The target was a gamma-glutamylcyclotransferase AIG2-like domain-containing protein from Rhodobacterales: MTLLFVYGTLTTTADHPMGALLRRHASSLGQGTIRARLYLIDDPDDPGQNAYPGALPSPDPDDRVHGELHRVHDPDAVFGSLDDFEGCSPDWPEPHEYLRRTIEVILHDGTRHDAECYLYTWDVSTAQPLPEGRFSDVAPDVR

The starting binder was an antibody Fv, numbered sequentially along each chain: VH: QVQLVQSGAEVKKPGASVKVSCKAFGYTDPGRPWHWVRQAPGQGLEWVGWISLKSGETNYAQKFQGRVTMTRDTSISTAYMELSRLRSDDTAVYYCARDSHGHLGKPIWGQGTMVTVSS VL: DIQMTQSPSSVSASVGDRVTIACRASESLFGYINWYQQRPGKAPQLLIYATSRLESGVPSRFSGSGSGTDFTLTINSLQPEDFATYYCQQFKGFRLTFGGGTKLEIK

This is the structural model for those sequences.
């Protein structure tokens, strides 16, 4: 049994088909936060036309990224597909844009959970920070 | 936006080799794979393989193992596909396509290179 | 490898008709597919990405749906420019898999 925290494309509000697939194979544990800083990534293959969120772990306790925590029922199958989607499966060439790592999630009820999370690994020095820690864009083409 | 421009049409005899190039403009080299896909006249699309321009790592479809070699020149943002021991059924338009990140999965295609294999 | 089977392989239809093209994966996908339109003598052009999202400039008469093993492309109120060949495509481990194509012909 494995927990997954999502904060971007896979969230309910983003309404992406891969997020819907995740939710058919998972149970929600509710909303929460991770200690990270969120950035808006301008897609290098479609600049100005496509952007998506990337979170990096932060030592600053005031840096929070908001998202959803899910209990994954079939983790080998689900993570096999999600790792491909996020570009970090073994068949994906390095360097991987995202890596799946364990991170502490604090749910709104105050409970703490260790969960898998896709964290951004590429350079963000020119990326737009999202200091509110929220990616609430319901349309993928809004940039 | 990234643009992929391929080399011109080739006419080859059976048994020869062909090397097709694909040059990127506007490319930042994020380590994403560059695909080669072919289409014989009146047929569907067939994946040949991919190469990472950044690492040089390759992955070939089983049908082409032993006959295809993909290479790159990072200094000019160019990928190459070489197909050896050509047969008449290798006659096709050969496309390069650059994979967009998996979140969206929308590749960018080159214009295609016609390779004709005839005696 | 995952095999993608398109049906029908061809369809004859009239301007104004509604057409649905199916694409079936050989195993359940925890993934998405793309749809391409290809006119004779031209490179394939992206039509639908991420199963259901229209590429920029694609008319709203096109729509995509599906999950698991079964995906569809729907064209409402066919126009003369829609007579082309349509391909579905997905990837796993960056290995692209295409359907065999569906040729849409004027009746």
């Amino acid at each position: 049994m494995t927990l997954l925290f999502v904060y971007g494309t896979l969230t309910t509000t983003a309404d992406h088909p891969m997020g819907a697939l995740l939710r058919r194979h998972a149970s929600s544990l509710g909303q929460g936060t991770i200690r990270a800083r969120l950035y808006l990534i301008d897609d290098p293959d479609d600049p100005g036309q496509n952007a998506y969120p990337g979170a990096l772990p932060s030592p600053d306790p005031d840096d929070r990224v908001h998202g959803e925590l899910h209990r994954v029922h079939d983790p080998d199958a689900v993570f096999g597909s999600l790792d491909d989607f996020e570009g970090c499966s073994p068949d994906w060439p390095e360097p991987h844009e995202y890596l799946r790592r364990t991170i502490e999630v604090i749910l709104h009820d105050g409970t703490r959970h260790d969960a898998e999370c896709y964290l951004y690994t590429w350079d963000v020095s020119t990326a737009q920070p999202l200091p509110e820690g929220r990616f609430s864009d319901v349309a993928p083409d809004v940039r | 936006q990234v643009q992929l421009v391929q080399s011109g049409a080739e006419v080859k005899k059976p048994g020869a080799s062909v090397k097709v190039s694909c040059k990127a403009f506007g490319y930042t080299d994020p380590g994403r794979p560059w695909h080669w896909v072919r289409q014989a006249p009146g047929q569907g699309l067939e994946w040949v393989g991919w190469i990472s321009l950044k690492s040089g790592e390759t992955n070939y479809a089983q049908k082409f193992q032993g006959r295809v070699t993909m290479t790159r020149d990072t200094s000019i943002s160019t990928a190459y596909m070489e197909l050896s021991r050509l047969r008449s059924d290798d006659t096709a338009v050969y496309y390069c396509a650059r994979d967009s990140h998996g979140h969206l999965g929308k590749p960018i295609w080159g214009q295609g290179t016609m390779v004709t294999v005839s005696s | 490898d995952i095999q993608m089977t398109q049906s029908p392989s061809s369809v004859s239809a009239s301007v104004g008709d509604r057409v649905t093209i199916a694409c079936r994966a050989s195993e359940s996908l925890f993934g998405y597919i793309n749809w391409y339109q290809q006119r004779p003598g031209k490179a394939p052009q992206l039509l639908i990405y991420a199963t259901s999202r229209l590429e920029s400039g694609v008319p709203s008469r096109f729509s995509g749906s599906g999950s698991g093993t079964d995906f569809t492309l729907t064209i409402n109120s066919l126009q003369p420019e829609d007579f082309a060949t349509y391909y579905c495509q997905q990837f796993k481990g960056f290995r692209l898999t295409f359907g065999g194509g569906t040729k849409l012909e004027i009746k």

The site mixed acidic and aromatic surfaces. Target Asp43, Asp45 and Glu97 met heavy-chain arginines, while CDR-H3 lay against target Tyr52, Phe85, Glu86 and Tyr98. Both antibody chains touched the target loop carrying Trp92 and Pro93. All structures and binding outcomes here were computed, not measured.

The first variant, light-chain p.Gly93Arg, weakened the predicted interaction. This CDR-L3 glycine had hydrogen-bonded through its backbone to target Asp84. With arginine, the complex could not be placed reliably, so the cause stayed unclear. The starting design remained the incumbent, meaning the best so far.

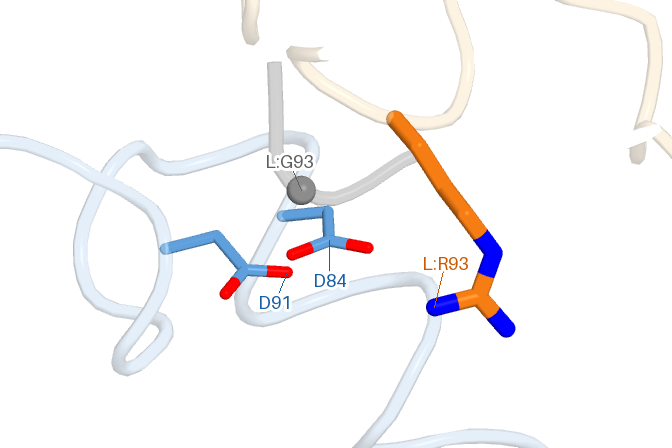
Light-chain p.Gly93Arg near target Asp84 and Asp91, with the old side chain gray, the new one orange and target residues blue. The close-ups each come from a single predicted structure, whose polar contacts are dashed; a bond that most other predictions lack is treated as absent in the text.

Heavy-chain p.Gly31Leu + light-chain p.Phe94Ala had higher modelled affinity than the incumbent and replaced it. In CDR-H1, a glycine that grazed target Pro93 became a leucine resting on target Pro95 and Trp122. In CDR-L3, alanine kept the phenylalanine's contact with target Trp92 but not Asp91. Light-chain Lys92 also gained a salt bridge to target Asp84. The new hydrophobic packing plausibly helped, though neither swap was tested alone.

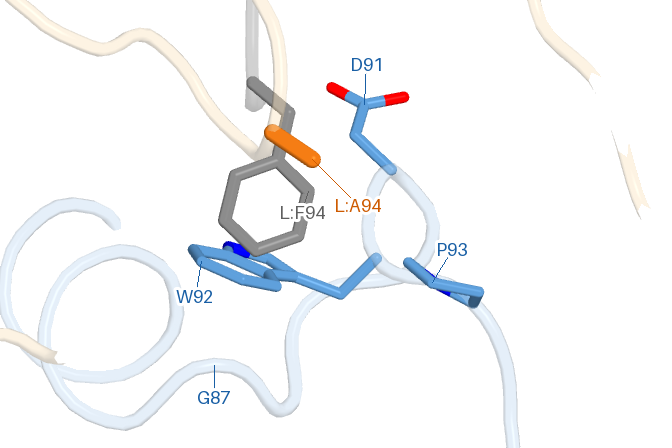
Light-chain p.Phe94Ala beside target Asp91, Trp92 and Pro93.

Between the incumbent and heavy-chain p.Gly102Glu, neither was clearly the better predicted binder. The CDR-H3 glycine had only brushed target Phe85, whereas glutamate pressed against target Glu86. Repulsion between the two acids may have cancelled the added packing, and the swap was dropped.

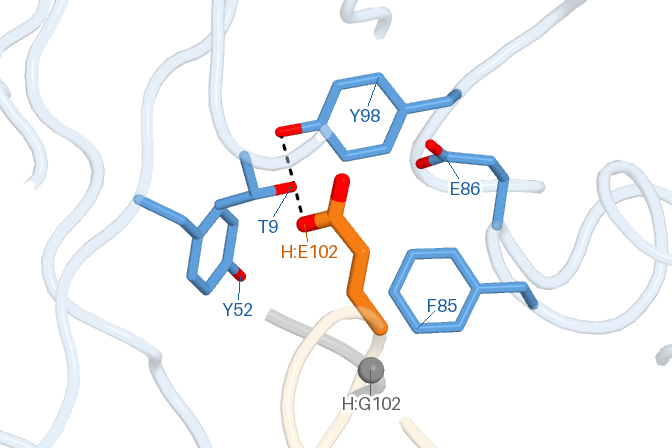
Heavy-chain p.Gly102Glu among target Tyr52, Phe85, Glu86 and Tyr98.

In the heavy-chain p.Ser100Thr + p.Gly102Ile variant, the computed interaction was greatly strengthened, and both swaps were kept. Threonine just reached target Asp43, where serine had made no lasting contact. Isoleucine nestled among target Tyr52, Glu86, Trp92, Glu97 and Tyr98. It probably filled space that glycine left empty, without glutamate's charge penalty, although its share could not be separated from threonine's.

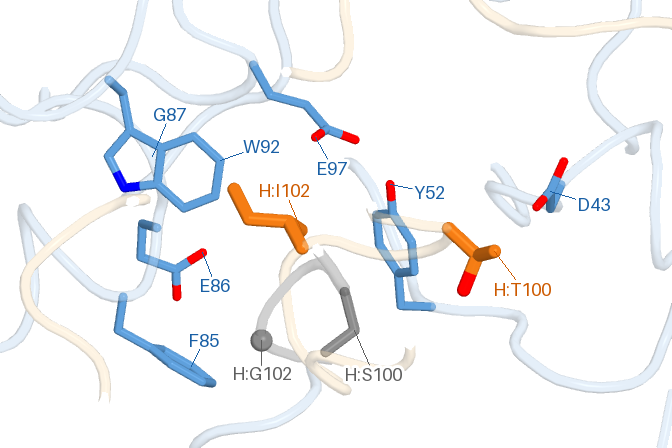
Heavy-chain p.Ser100Thr + p.Gly102Ile with target Asp43, Tyr52, Glu86, Trp92 and Glu97.

Heavy-chain p.Gly105Arg showed higher predicted affinity and became the incumbent. Glycine at this CDR-H3 position had no stable partner, while arginine lay against target Trp92. Arginine's long chain and flat, charged tip suit an aromatic ring, which may explain the gain. The hydrogen bonding of heavy-chain His101 also moved from target Asn50 to Asp43.

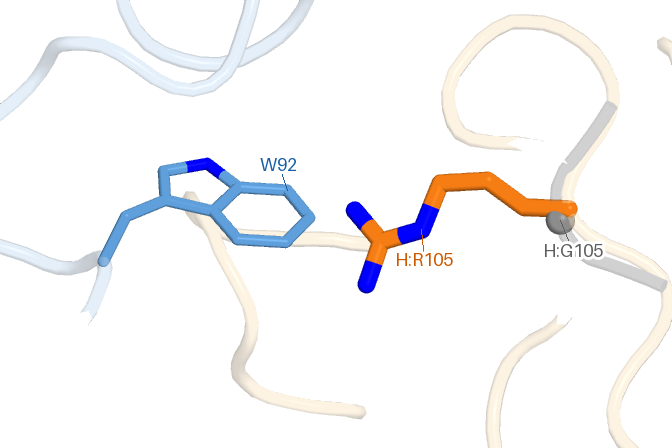
Heavy-chain p.Gly105Arg beside target Trp92.

Heavy-chain p.Tyr27Phe + p.Glu57Tyr and the incumbent were about level in modelled binding, so the incumbent stayed. Losing the CDR-H1 hydroxyl loosened contact with target Asp45, and the new CDR-H2 tyrosine gave up glutamate's packing against target Pro93. Neither contact appeared essential.

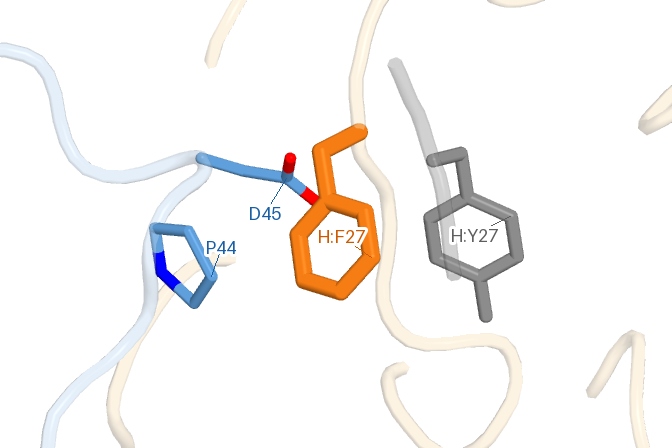
Heavy-chain p.Tyr27Phe near target Pro44 and Asp45, with the old binder overlaid on the new pose.

When light-chain p.Gly93Arg was tried on this incumbent, the predicted interaction was again weakened. Arginine traded glycine's backbone hydrogen bond to target Asp84 for a salt bridge with the same residue. Meanwhile, heavy-chain Pro33 lost target Trp92, and heavy-chain Ser52 and Glu57 lost target Pro93. Accommodating the side chain may have cost more than the charge pair returned.

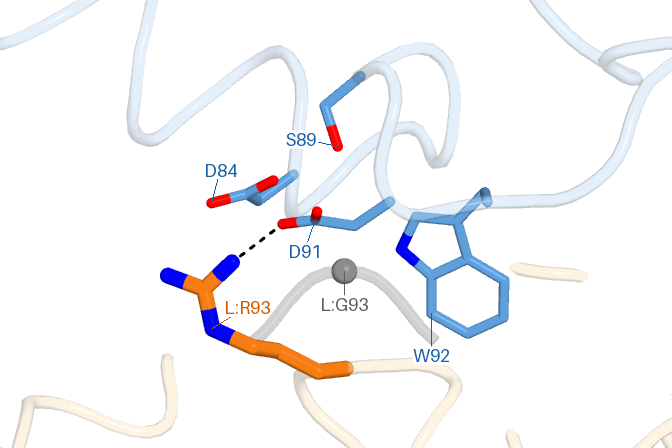
Light-chain p.Gly93Arg with target Asp84, Ser89, Asp91 and Trp92.

The expected affinity of light-chain p.Arg53Ala was about the same as the incumbent's, and the swap was not kept. Alanine removed a hydrogen bond from CDR-L2 to the backbone of target Asp15. Either that bond mattered little, or new contacts from light-chain Leu29 to target Ala77 and Ser81 compensated.

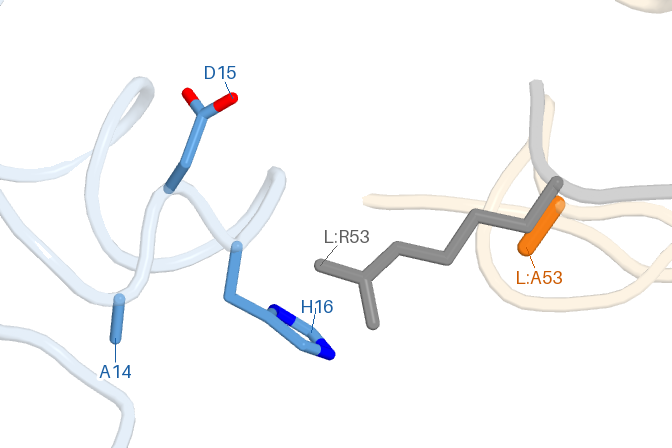
Light-chain p.Arg53Ala near target Ala14, Asp15 and His16.

Of the incumbent and heavy-chain p.His101Tyr + light-chain p.Gly93Ile, the better predicted binder was the incumbent, by far. The CDR-H3 histidine had touched target Asp43 and Tyr52. Tyrosine also reached target Ile41, Pro44, Glu97 and Trp122, but lost the backbone hydrogen bond to Asp43. Isoleucine lost glycine's bond to target Asp84 and only skimmed Trp92. The pose shifted, and heavy-chain Arg32 lost its salt bridge to target Glu97. Added bulk at either position may have upset the fit.

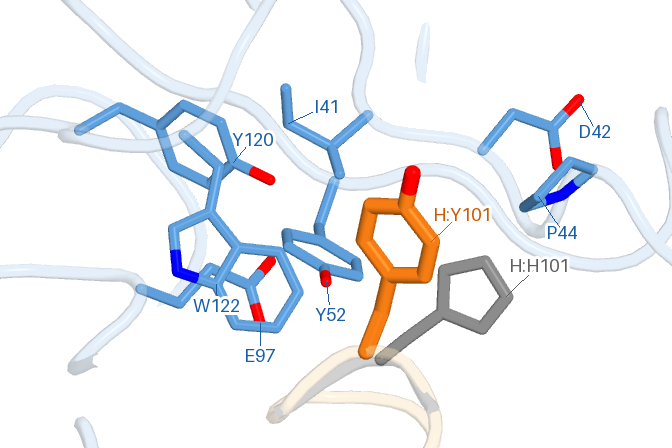
Heavy-chain p.His101Tyr among target Ile41, Pro44, Tyr52, Glu97 and Trp122, with the old binder overlaid on the new pose.

With heavy-chain p.Ser52Leu + light-chain p.Phe30Tyr, the modelled interaction was roughly preserved, and the incumbent stood. The CDR-H2 leucine met target Pro93 as serine had, and the CDR-L1 tyrosine met target Leu21 as phenylalanine had. Neither larger side chain found a new partner.

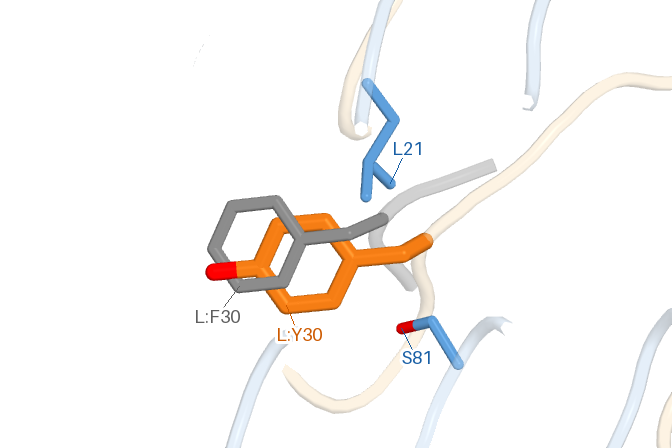
Light-chain p.Phe30Tyr beside target Leu21 and Ser81.

Heavy-chain p.Tyr27Ile + light-chain p.Arg53Lys seemed to match the incumbent in computed affinity and was set aside. Isoleucine moved the CDR-H1 contact from target Asp45 to Pro44. Lysine, a donor like arginine, kept the hydrogen bond to the backbone of target Asp15.

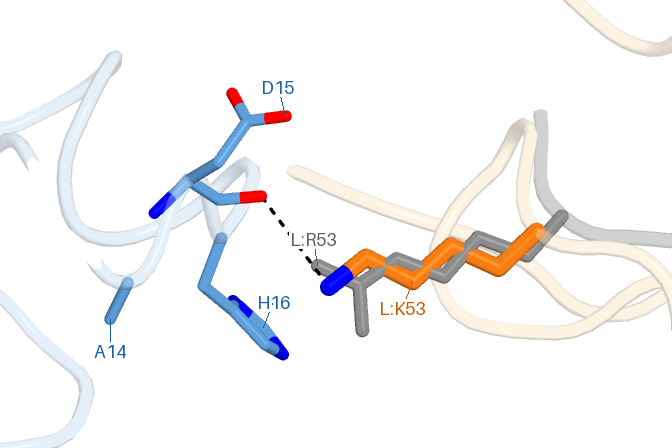
Light-chain p.Arg53Lys near target Ala14, Asp15 and His16.

Between heavy-chain p.His101Arg + p.Arg105Ile and the incumbent, the prediction strongly favored the incumbent. The new arginine kept target Tyr52 but lost histidine's packing and backbone hydrogen bond with target Asp43. Isoleucine still touched target Trp92, though without a positive charge to offer the ring. Light-chain Tyr32 also lost target His16 and Pro17. Either swap, or both, could have been responsible.

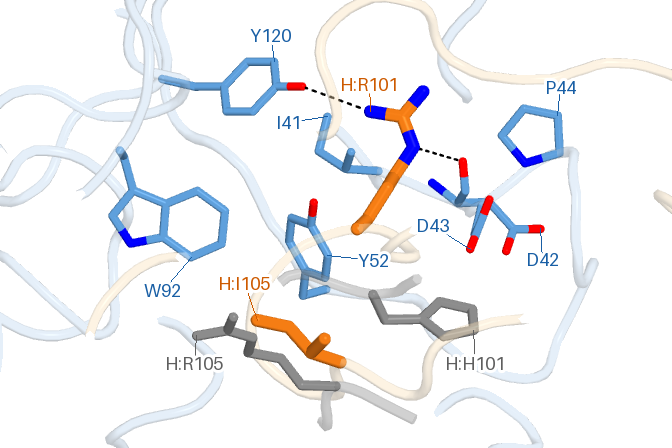
Heavy-chain p.His101Arg + p.Arg105Ile with target Asp43, Tyr52 and Trp92.

In the light-chain p.Gly31Leu + p.Arg95Tyr variant, the predicted interaction was weakened. The CDR-L1 leucine grazed target Met18, as glycine had, and also Leu21. The CDR-L3 tyrosine rested on target Asp91, which arginine had hardly reached. Losing a positive charge near that acid may have hurt, as might the lost contact between heavy-chain Arg32 and target Trp122, but the contacts gave no clear explanation.

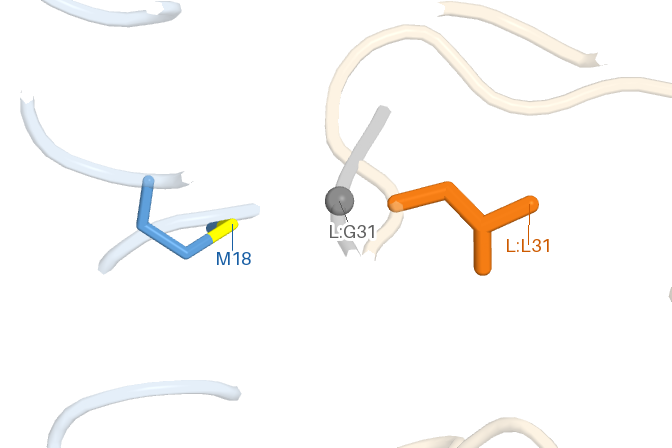
Light-chain p.Gly31Leu beside target Met18.

The modelled affinity of heavy-chain p.Arg98Gly + p.Arg105Tyr was far lower than the incumbent's. The first of these CDR-H3 arginines had formed a salt bridge with target Asp45, and the second had leaned on target Trp92. No dependable pose emerged, so blaming the loss of two positive charges at an acidic site remained an inference.

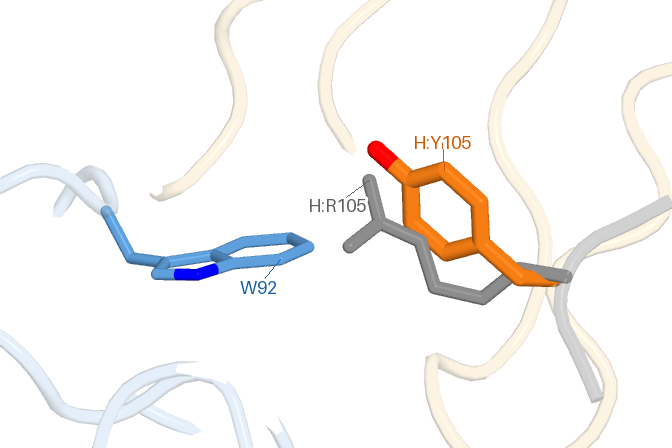
Heavy-chain p.Arg105Tyr with target Trp92.

Of heavy-chain p.Tyr27Lys and the incumbent, neither was predicted to bind appreciably better, and the incumbent stayed. Tyrosine had rested on target Asp45, whereas lysine only brushed target Pro44 and Asp45 and formed no salt bridge.

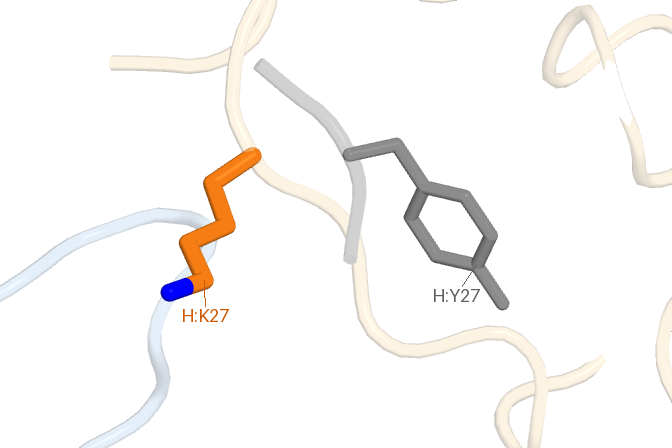
Heavy-chain p.Tyr27Lys, with the old binder overlaid on the new pose and no target residue close enough to draw.

The best design, predicted to bind far better than the start and with a confidently modelled interface, carried heavy-chain p.Gly31Leu + p.Ser100Thr + p.Gly102Ile + p.Gly105Arg and light-chain p.Phe94Ala: VH: QVQLVQSGAEVKKPGASVKVSCKAFGYTDPLRPWHWVRQAPGQGLEWVGWISLKSGETNYAQKFQGRVTMTRDTSISTAYMELSRLRSDDTAVYYCARDTHIHLRKPIWGQGTMVTVSS VL: DIQMTQSPSSVSASVGDRVTIACRASESLFGYINWYQQRPGKAPQLLIYATSRLESGVPSRFSGSGSGTDFTLTINSLQPEDFATYYCQQFKGARLTFGGGTKLEIK

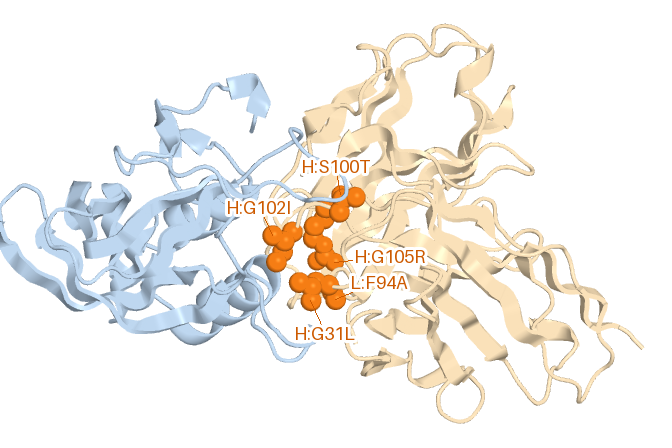
The final complex, with the target pale blue, the binder pale orange and side chains that differ from the start as orange spheres.

The predictions favored a CDR-H3 that filled the target's aromatic patch, with hydrophobic heavy-chain Ile102 against target Trp92 and Tyr98, cationic heavy-chain Arg105 on that same tryptophan, and the never-varied heavy-chain His103 hydrogen-bonding to target Thr9 and Glu86. They also favored hydrophobic heavy-chain Leu31 by target Pro95 and Trp122, together with a small light-chain Ala94. Heavy-chain Arg32 and Arg98 supplied positive partners for target Glu97 and Asp45.

The predictions argued against enlarging light-chain Gly93 and, on evidence from paired swaps only, against replacing heavy-chain His101, Arg98 or Arg105, or changing light-chain Gly31 and Arg95 together. An acid at heavy-chain position 102 brought no gain. Heavy-chain positions 27, 52 and 57 and light-chain positions 30 and 53 tolerated the swaps tried without benefiting. Overall, added bulk was favored where it filled open space and left the backbone hydrogen bonds to target Asp43 and Asp84 in place.